# Side-chain swaps in a minibinder against an H3 lysine-79 methyltransferase

The target was a protein from a viral metagenome, annotated as a histone-lysine N-methyltransferase specific for H3 lysine 79; the sequence used may be just one domain. The site combined its basic N-terminal strand and loop with a neighbouring helical surface. All structures and outcomes here were computed from models of the interface, and none was measured.

Target sequence: MSTRKVRISRKKTLKFNKLYNGLSGFGLGHSDGEHNITYGELKDESLPILYEVFSRYAPLSNIIGSYRNFYDLGSGVGKVVLGLTALNSSLKGIGIEVVSERVQQANTALQRVRDSSLKQRIEFLCLSFLDDSIHYGKACWLFISNLCFTEDVKQKLTEKLERELNAGAVIVCSKALNSDKFEQVNYITLPMSWSDESKVYVYKKI

Starting binder, 69 residues: SEDEVELTPAELIDLNRRMSARAARRGSPNVDFYRTFARTLDSGQVSLDVAGGFFNLFADDDAVDVARQ

A model of the two together, with the target as the first chain:
């Protein structure tokens, strides 16, 4: 077979953009240097790019019988969590967001999903990603929009991830991590609402 | 099945372009998705399986009908 084909099915659509009808990213605040650019900052075309990068560097093929956790640190209204988790039934998607109104909108979109299996694999937590109740030991993929984090938050998060991530976990983030426990494996363009030329770092935990 | 169609990469790119034009005429909120997604497919940044999967997540109900035309 010299030409591959993909199946397109009307039964598989989430009608993704309709899940967010009537939901807008208000100019919502942020807390204590955990700024999250949640008001549509990843463009729709960036979701498949982000998924491809994670799949390439941390392939999910070897996990049997358990959820593999994807974390979005600063998840906003939940589009990244919902989009990536929907594509692979082996993933559990966890969005962590400190702004309660953003979490409320994320949960509203999630409630509109008809697929109960997908809904059960997604959770939005309204707390700091530095909170001691969160342990990243089941994480395979992490997305961190850390462009505007304070140096204190960046240092604390890096130290927590060093302690808690298993070797082989992949991080995609907006600002470089300063740690010899993370190997930079790529630096790519990932279109954002403020720039089609925005870049992200791709790290693998050693 | 009437609810499914199998497409090559070139056919999926063409479908996205046709759906973009259709969405523009109708004022659909998906016009930008279809337009930008066609460029992503054309560039080769994303494998066919991932591209098809995300197309399915976003697509309007009539995409299969348009593909069959």

Each variant was compared with the parent sequence, meaning the best design up to that point. Swaps always refer to binder residues.

## Helix 2 and the target's helical surface

T36V was predicted to bind more weakly. In the binder's helix 2, T36 had both touched and hydrogen-bonded to target E45, whereas valine only touched it. Replacing a hydroxyl with a methyl beside a carboxylate may have been the cost, although binder F37 and F54 also lost some packing.

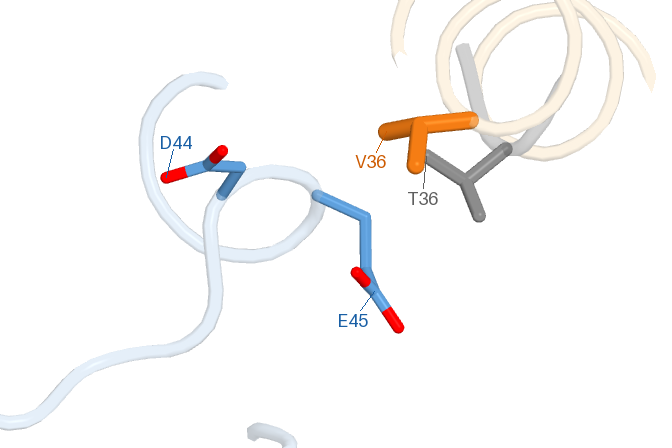
T36V near target D44 and E45, with the old side chain in gray, the new one in orange and target residues in blue. Dashes in these pictures mark polar contacts in a single prediction; the text counts only contacts that most of the models share.

T40Y left predicted binding essentially unchanged. One turn further along helix 2, tyrosine rested on target I49 as threonine had. The larger ring apparently fitted but found no additional partner, and the parent sequence was kept.

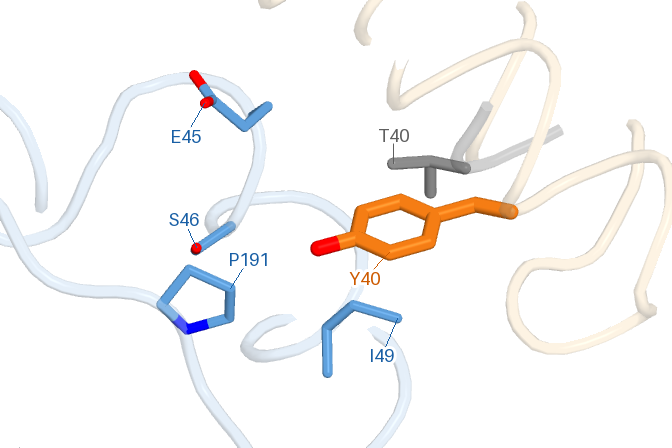
T40Y with target E45, S46, I49 and P191.

## Around the target's N-terminal strand

L7P, L12P and F55N together produced a large predicted loss. Binder L7 had paired its backbone with target V6, and both L7 and F55 had lain against target I8, while L12 in helix 1 only grazed these residues. The variant could not be placed reliably on the target. Proline lacks a backbone NH and disrupts strands and helices, and asparagine is a poor partner for isoleucine, so any of the swaps could have contributed.

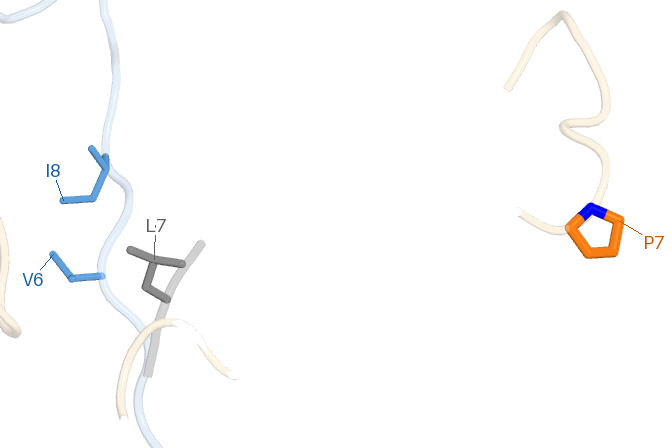
L7P, overlaid on the parent's pose, with target V6 and I8.

With V64Y, predicted affinity stayed about level. Tyrosine in helix 4 retained valine's packing against target I8, S9 and R10 and added a hydrogen bond to the S9 backbone. Binder E2, D3 and N56 lost polar contacts, perhaps offsetting that addition. The swap was not retained.

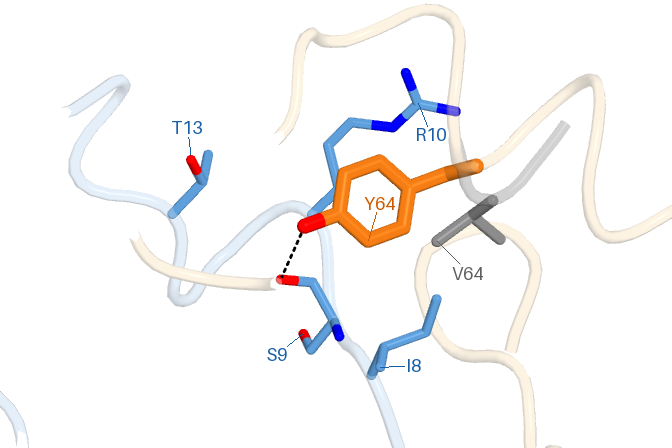
V64Y with target I8, S9, R10 and T13.

## The contact face of helix 3

L57D lowered predicted affinity sharply. Binder L57 had nestled against target L14 and A86, with its backbone hydrogen-bonded along target T13 to F16. Aspartate kept the L14 contact and the bond to F16 but lost the rest. A carboxylate is costly to strip of water, which probably made it a poor fit among these nonpolar side chains.

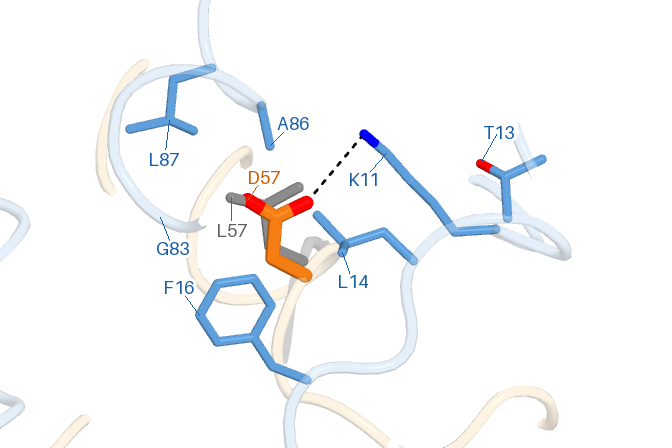
L57D with target K11, T13, L14, F16, G83, A86 and L87.

F54L also came out far behind in the prediction. The phenylalanine had filled a hydrophobic hollow formed by target L47, P48, Y51, G83 and L87. Leucine reached only P48 and L87, and nearby binder residues lost packing too. Being hydrophobic was evidently insufficient here, and the ring's size and flat shape seemed to matter.

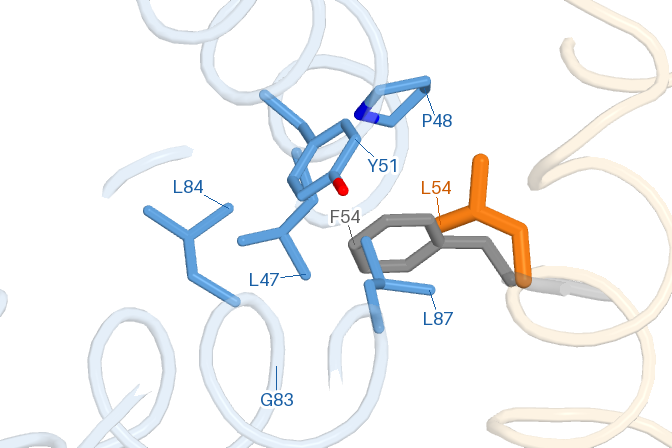
F54L with target L47, P48, Y51, G83, L84 and L87.

G52A was predicted to bind more tightly. Glycine had scarcely reached target V6 and I8, whereas the new methyl group sat against V6. Alanine also favors a helix more than glycine does, so both packing and a steadier helix 3 may have helped. Some contacts shifted elsewhere, with binder Q45 gaining packing on target I49 and L57 losing a backbone bond to target L14. This variant became the parent sequence.

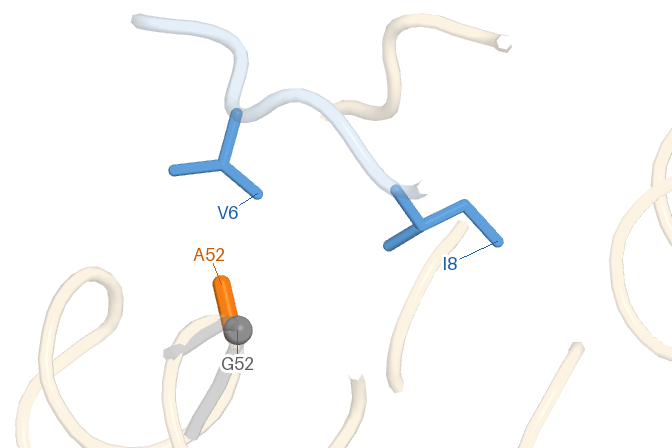
G52A with target V6 and I8.

Combining V5A, N16S and V50T made no clear difference to predicted binding. Binder A5 preserved the backbone pairing with target I8 and now also packed against it. Position 16 had no lasting target contact in either form. T50 kept valine's contacts with target P48 and Y51 and added a hydrogen bond to target E52, but the binder's E6 lost its salt bridge to target R7. None of these swaps was carried forward from this variant.

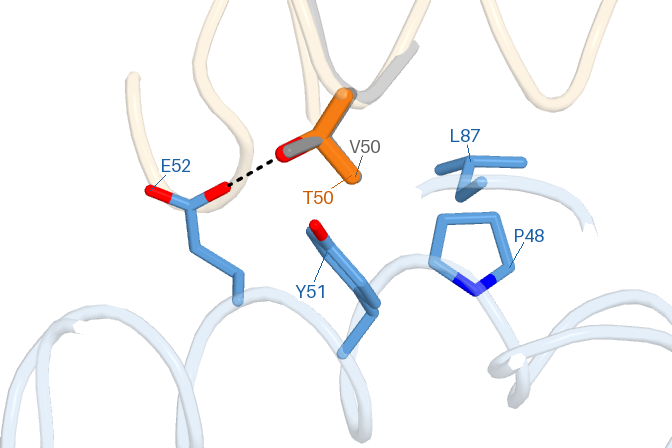
V50T with target P48, Y51, E52 and L87.

## The binder's strand and helices 1 and 2

V5A, P9Q and F37L together gave a predicted gain. Binder A5 again added packing on target I8, while Q9, like the proline before it, only brushed target R4. L37 took over phenylalanine's contact with target P48, and binder F33 now reached P48 as well, suggesting that helix 2 had settled differently. No swap could be credited alone, especially as V5A had also appeared in the preceding neutral variant. All three entered the parent sequence.

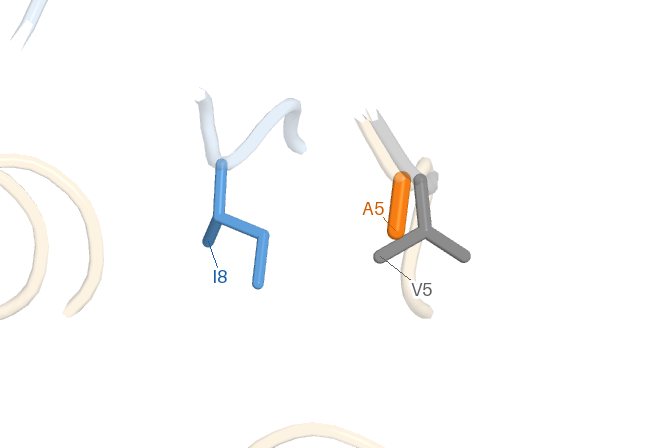
V5A with target I8.

For E4D, A5K and D65L, predicted affinity hardly moved. The shorter D4 gave up the salt bridge to target R7 but hydrogen-bonded to target S9. Binder K5 kept the pairing and packing with target I8, while L65 lost aspartate's salt bridge to target R10. Those bridges seemed dispensable in this combination, perhaps because exposed charges are well solvated anyway. The parent sequence stayed.

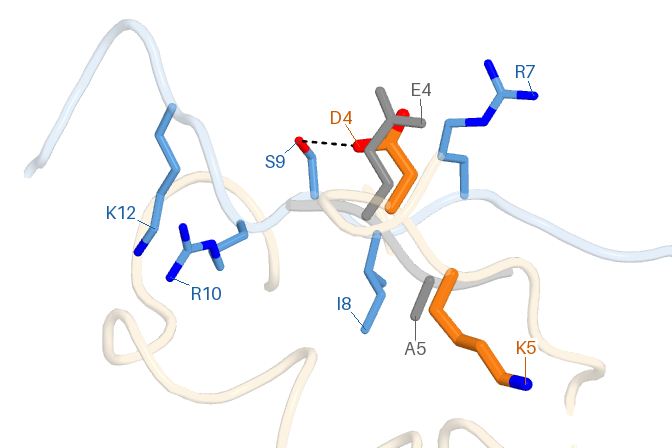
E4D and A5K with target R7, I8, S9, R10 and K12.

Predicted binding was reduced by A5K, T8W and T40W together. Binder K5 again held its contacts with target I8. W8 lay against target R4 and K5, where threonine had touched T3 and K5, and W40 spread beyond target I49 onto E45, S46, P48 and P191. Meanwhile binder Q45 left I49, and D61 traded its bonds to target R10 and K15 for one to K12. The bulky rings may have disturbed the fit despite their wider reach, but neither was tested alone.

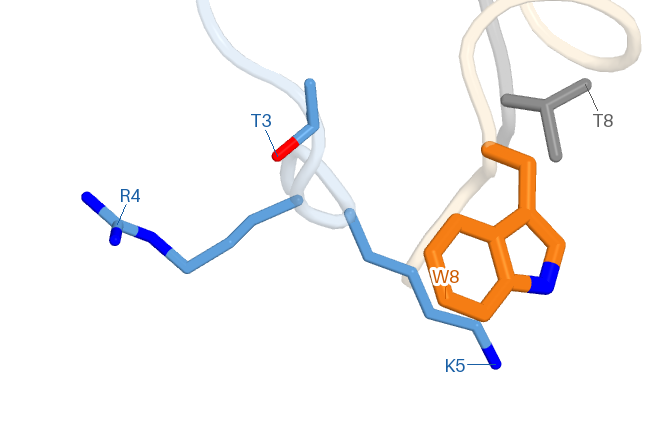
T8W with target T3, R4 and K5.

L12E was neutral in the prediction and was not kept. Leucine and glutamate both lay at the fringe of target V6 and I8, so this helix 1 position probably contributed little directly to the interface.

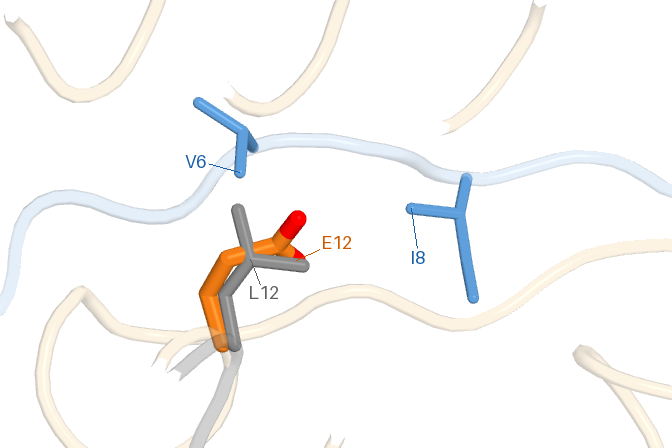
L12E with target V6 and I8.

E4S likewise left predicted binding unchanged. Serine replaced the salt bridge to target R7 with a hydrogen bond and still touched R7 and S9. A small polar side chain appeared to serve about as well as the acid, which remained in the parent sequence.

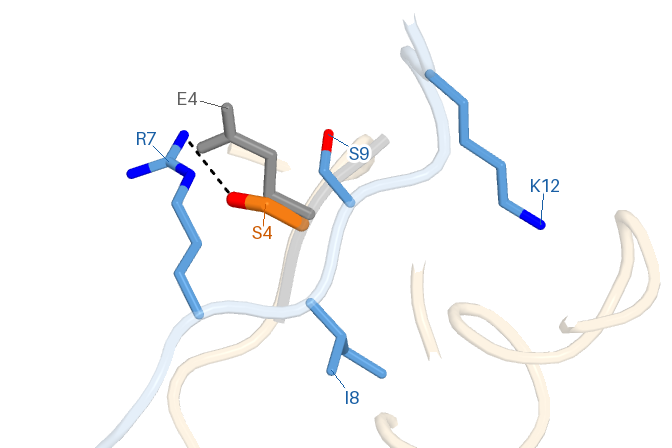
E4S with target R7, I8, S9 and K12.

L15Y came out behind in the prediction. Leucine in helix 1 had made only glancing contact with target I8, and tyrosine made no consistent contact. Binder E2 also lost a backbone hydrogen bond to target R10. These small changes did not readily explain the result; disturbed packing within the binder was one possibility.

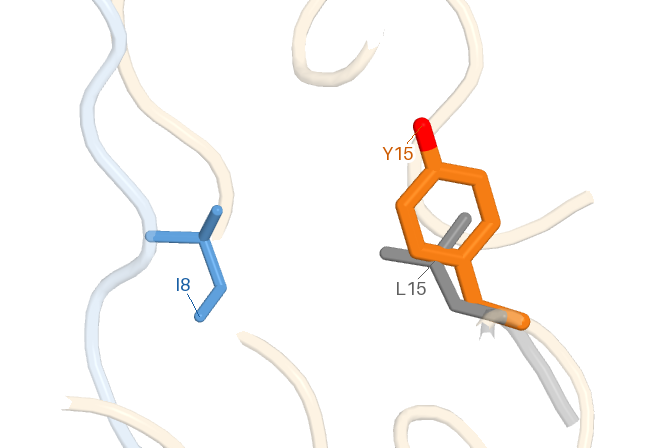
L15Y with target I8.

D32W brought neither a predicted gain nor a loss. It removed a negative charge close to target E45, but the tryptophan hardly touched that residue. Any relief of repulsion was apparently small, or offset as binder D3 and F33 lost contacts. The parent sequence kept D32.

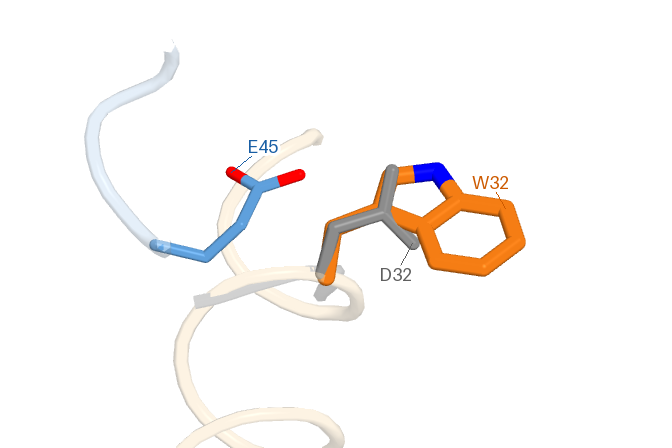
D32W with target E45.

## The end of helix 3 and the interface rim

F58M was predicted to bind about as tightly as the parent sequence and was not adopted. Methionine preserved the ring's packing on target F16, D44 and L47, and its backbone hydrogen-bonded to target N17, while binder N30 lost its own bond to N17. A flexible nonpolar chain seemed adequate on this patch.

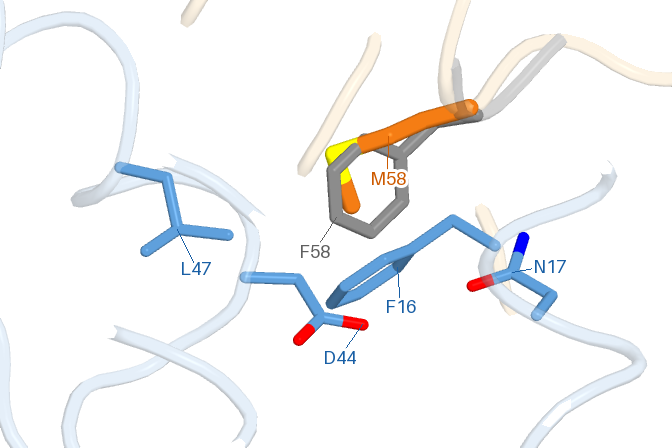
F58M with target F16, N17, D44 and L47.

With L57G, predicted affinity was about the same, so leucine stayed. Glycine gave up all packing on target L14, A86 and L87 but retained the backbone bond to target F16. This suggested that the large predicted loss with L57D arose more from introducing a charge than from removing leucine, although the two variants had different parents.

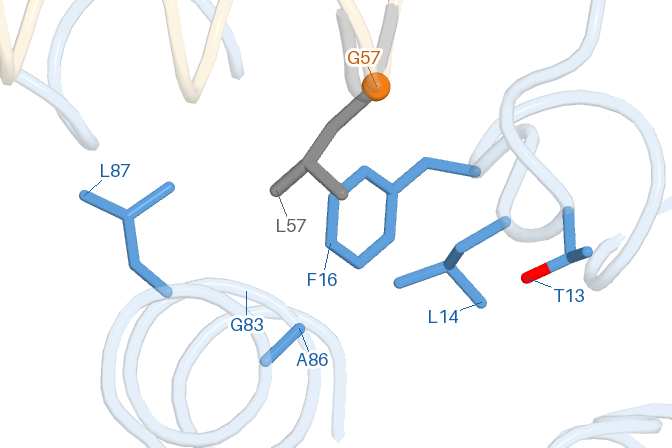
L57G with target T13, L14, F16, G83, A86 and L87.

E4R, Q45E and A52G together left predicted binding little changed. The binder's new R4 put a positive charge beside target R7 in place of a salt bridge. Its new E45 drew away from target I49, and G52 lost alanine's packing on target V6. Binder F33 moved from target P48 to D44, and binder L48 gained contact with target R4, but the contacts did not clearly explain the tolerance. Since this variant reversed G52A, alanine's benefit may have depended on context. The parent sequence was retained.

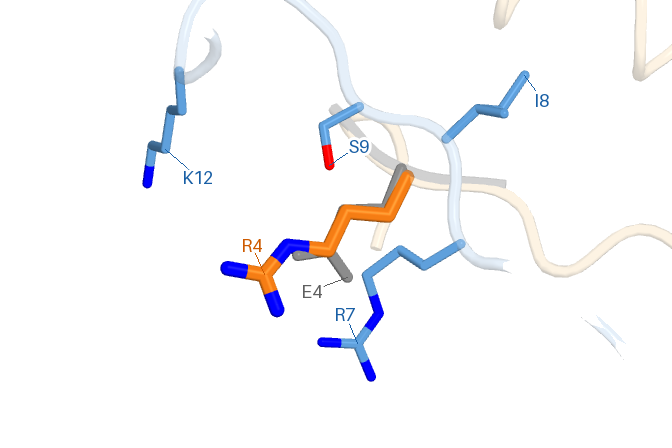
E4R with target R7, I8, S9 and K12.

## The whole interface

The best design carried V5A, P9Q, F37L and G52A. It showed a large predicted gain over the starting binder, with a confidently modelled interface.

Final binder: SEDEAELTQAELIDLNRRMSARAARRGSPNVDFYRTLARTLDSGQVSLDVAAGFFNLFADDDAVDVARQ

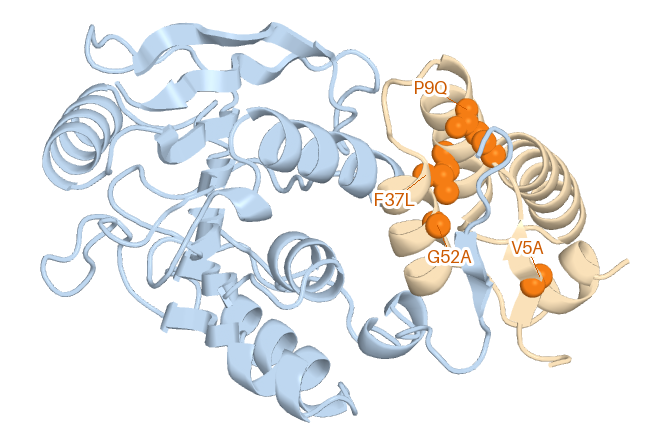
The final complex, with the target in pale blue, the binder in pale orange and side chains that differ from the start as orange spheres.

The predictions favored a binder that paired a strand with the target's N-terminal strand and set helix 3 against the adjacent hydrophobic surface. The clearest side-chain preference was for the F54 ring in the hollow around target L47, P48, Y51 and L87. Binder positions 5 and 7 supplied backbone pairing, and L7 and F55 covered target I8. Alanine at 52 was favored as a single swap, while A5, Q9 and L37 were supported only as a group.

Position 57 accepted leucine or glycine, and position 58 phenylalanine or methionine. Threonine was preferred to valine at 36, though its hydrogen bond to target E45 was absent from the final model. Acidic binder residues complemented target R7 and R10, yet position 4 tolerated small polar and even basic replacements in the variants tried.

The predictions argued against shrinking F54 to leucine, placing an acid at 57 or putting tyrosine at 15. They also disfavored the combinations that brought prolines into the strand and helix 1, or tryptophans to positions 8 and 40. Extra bulk at the rim brought no predicted gain, even when it touched more of the target.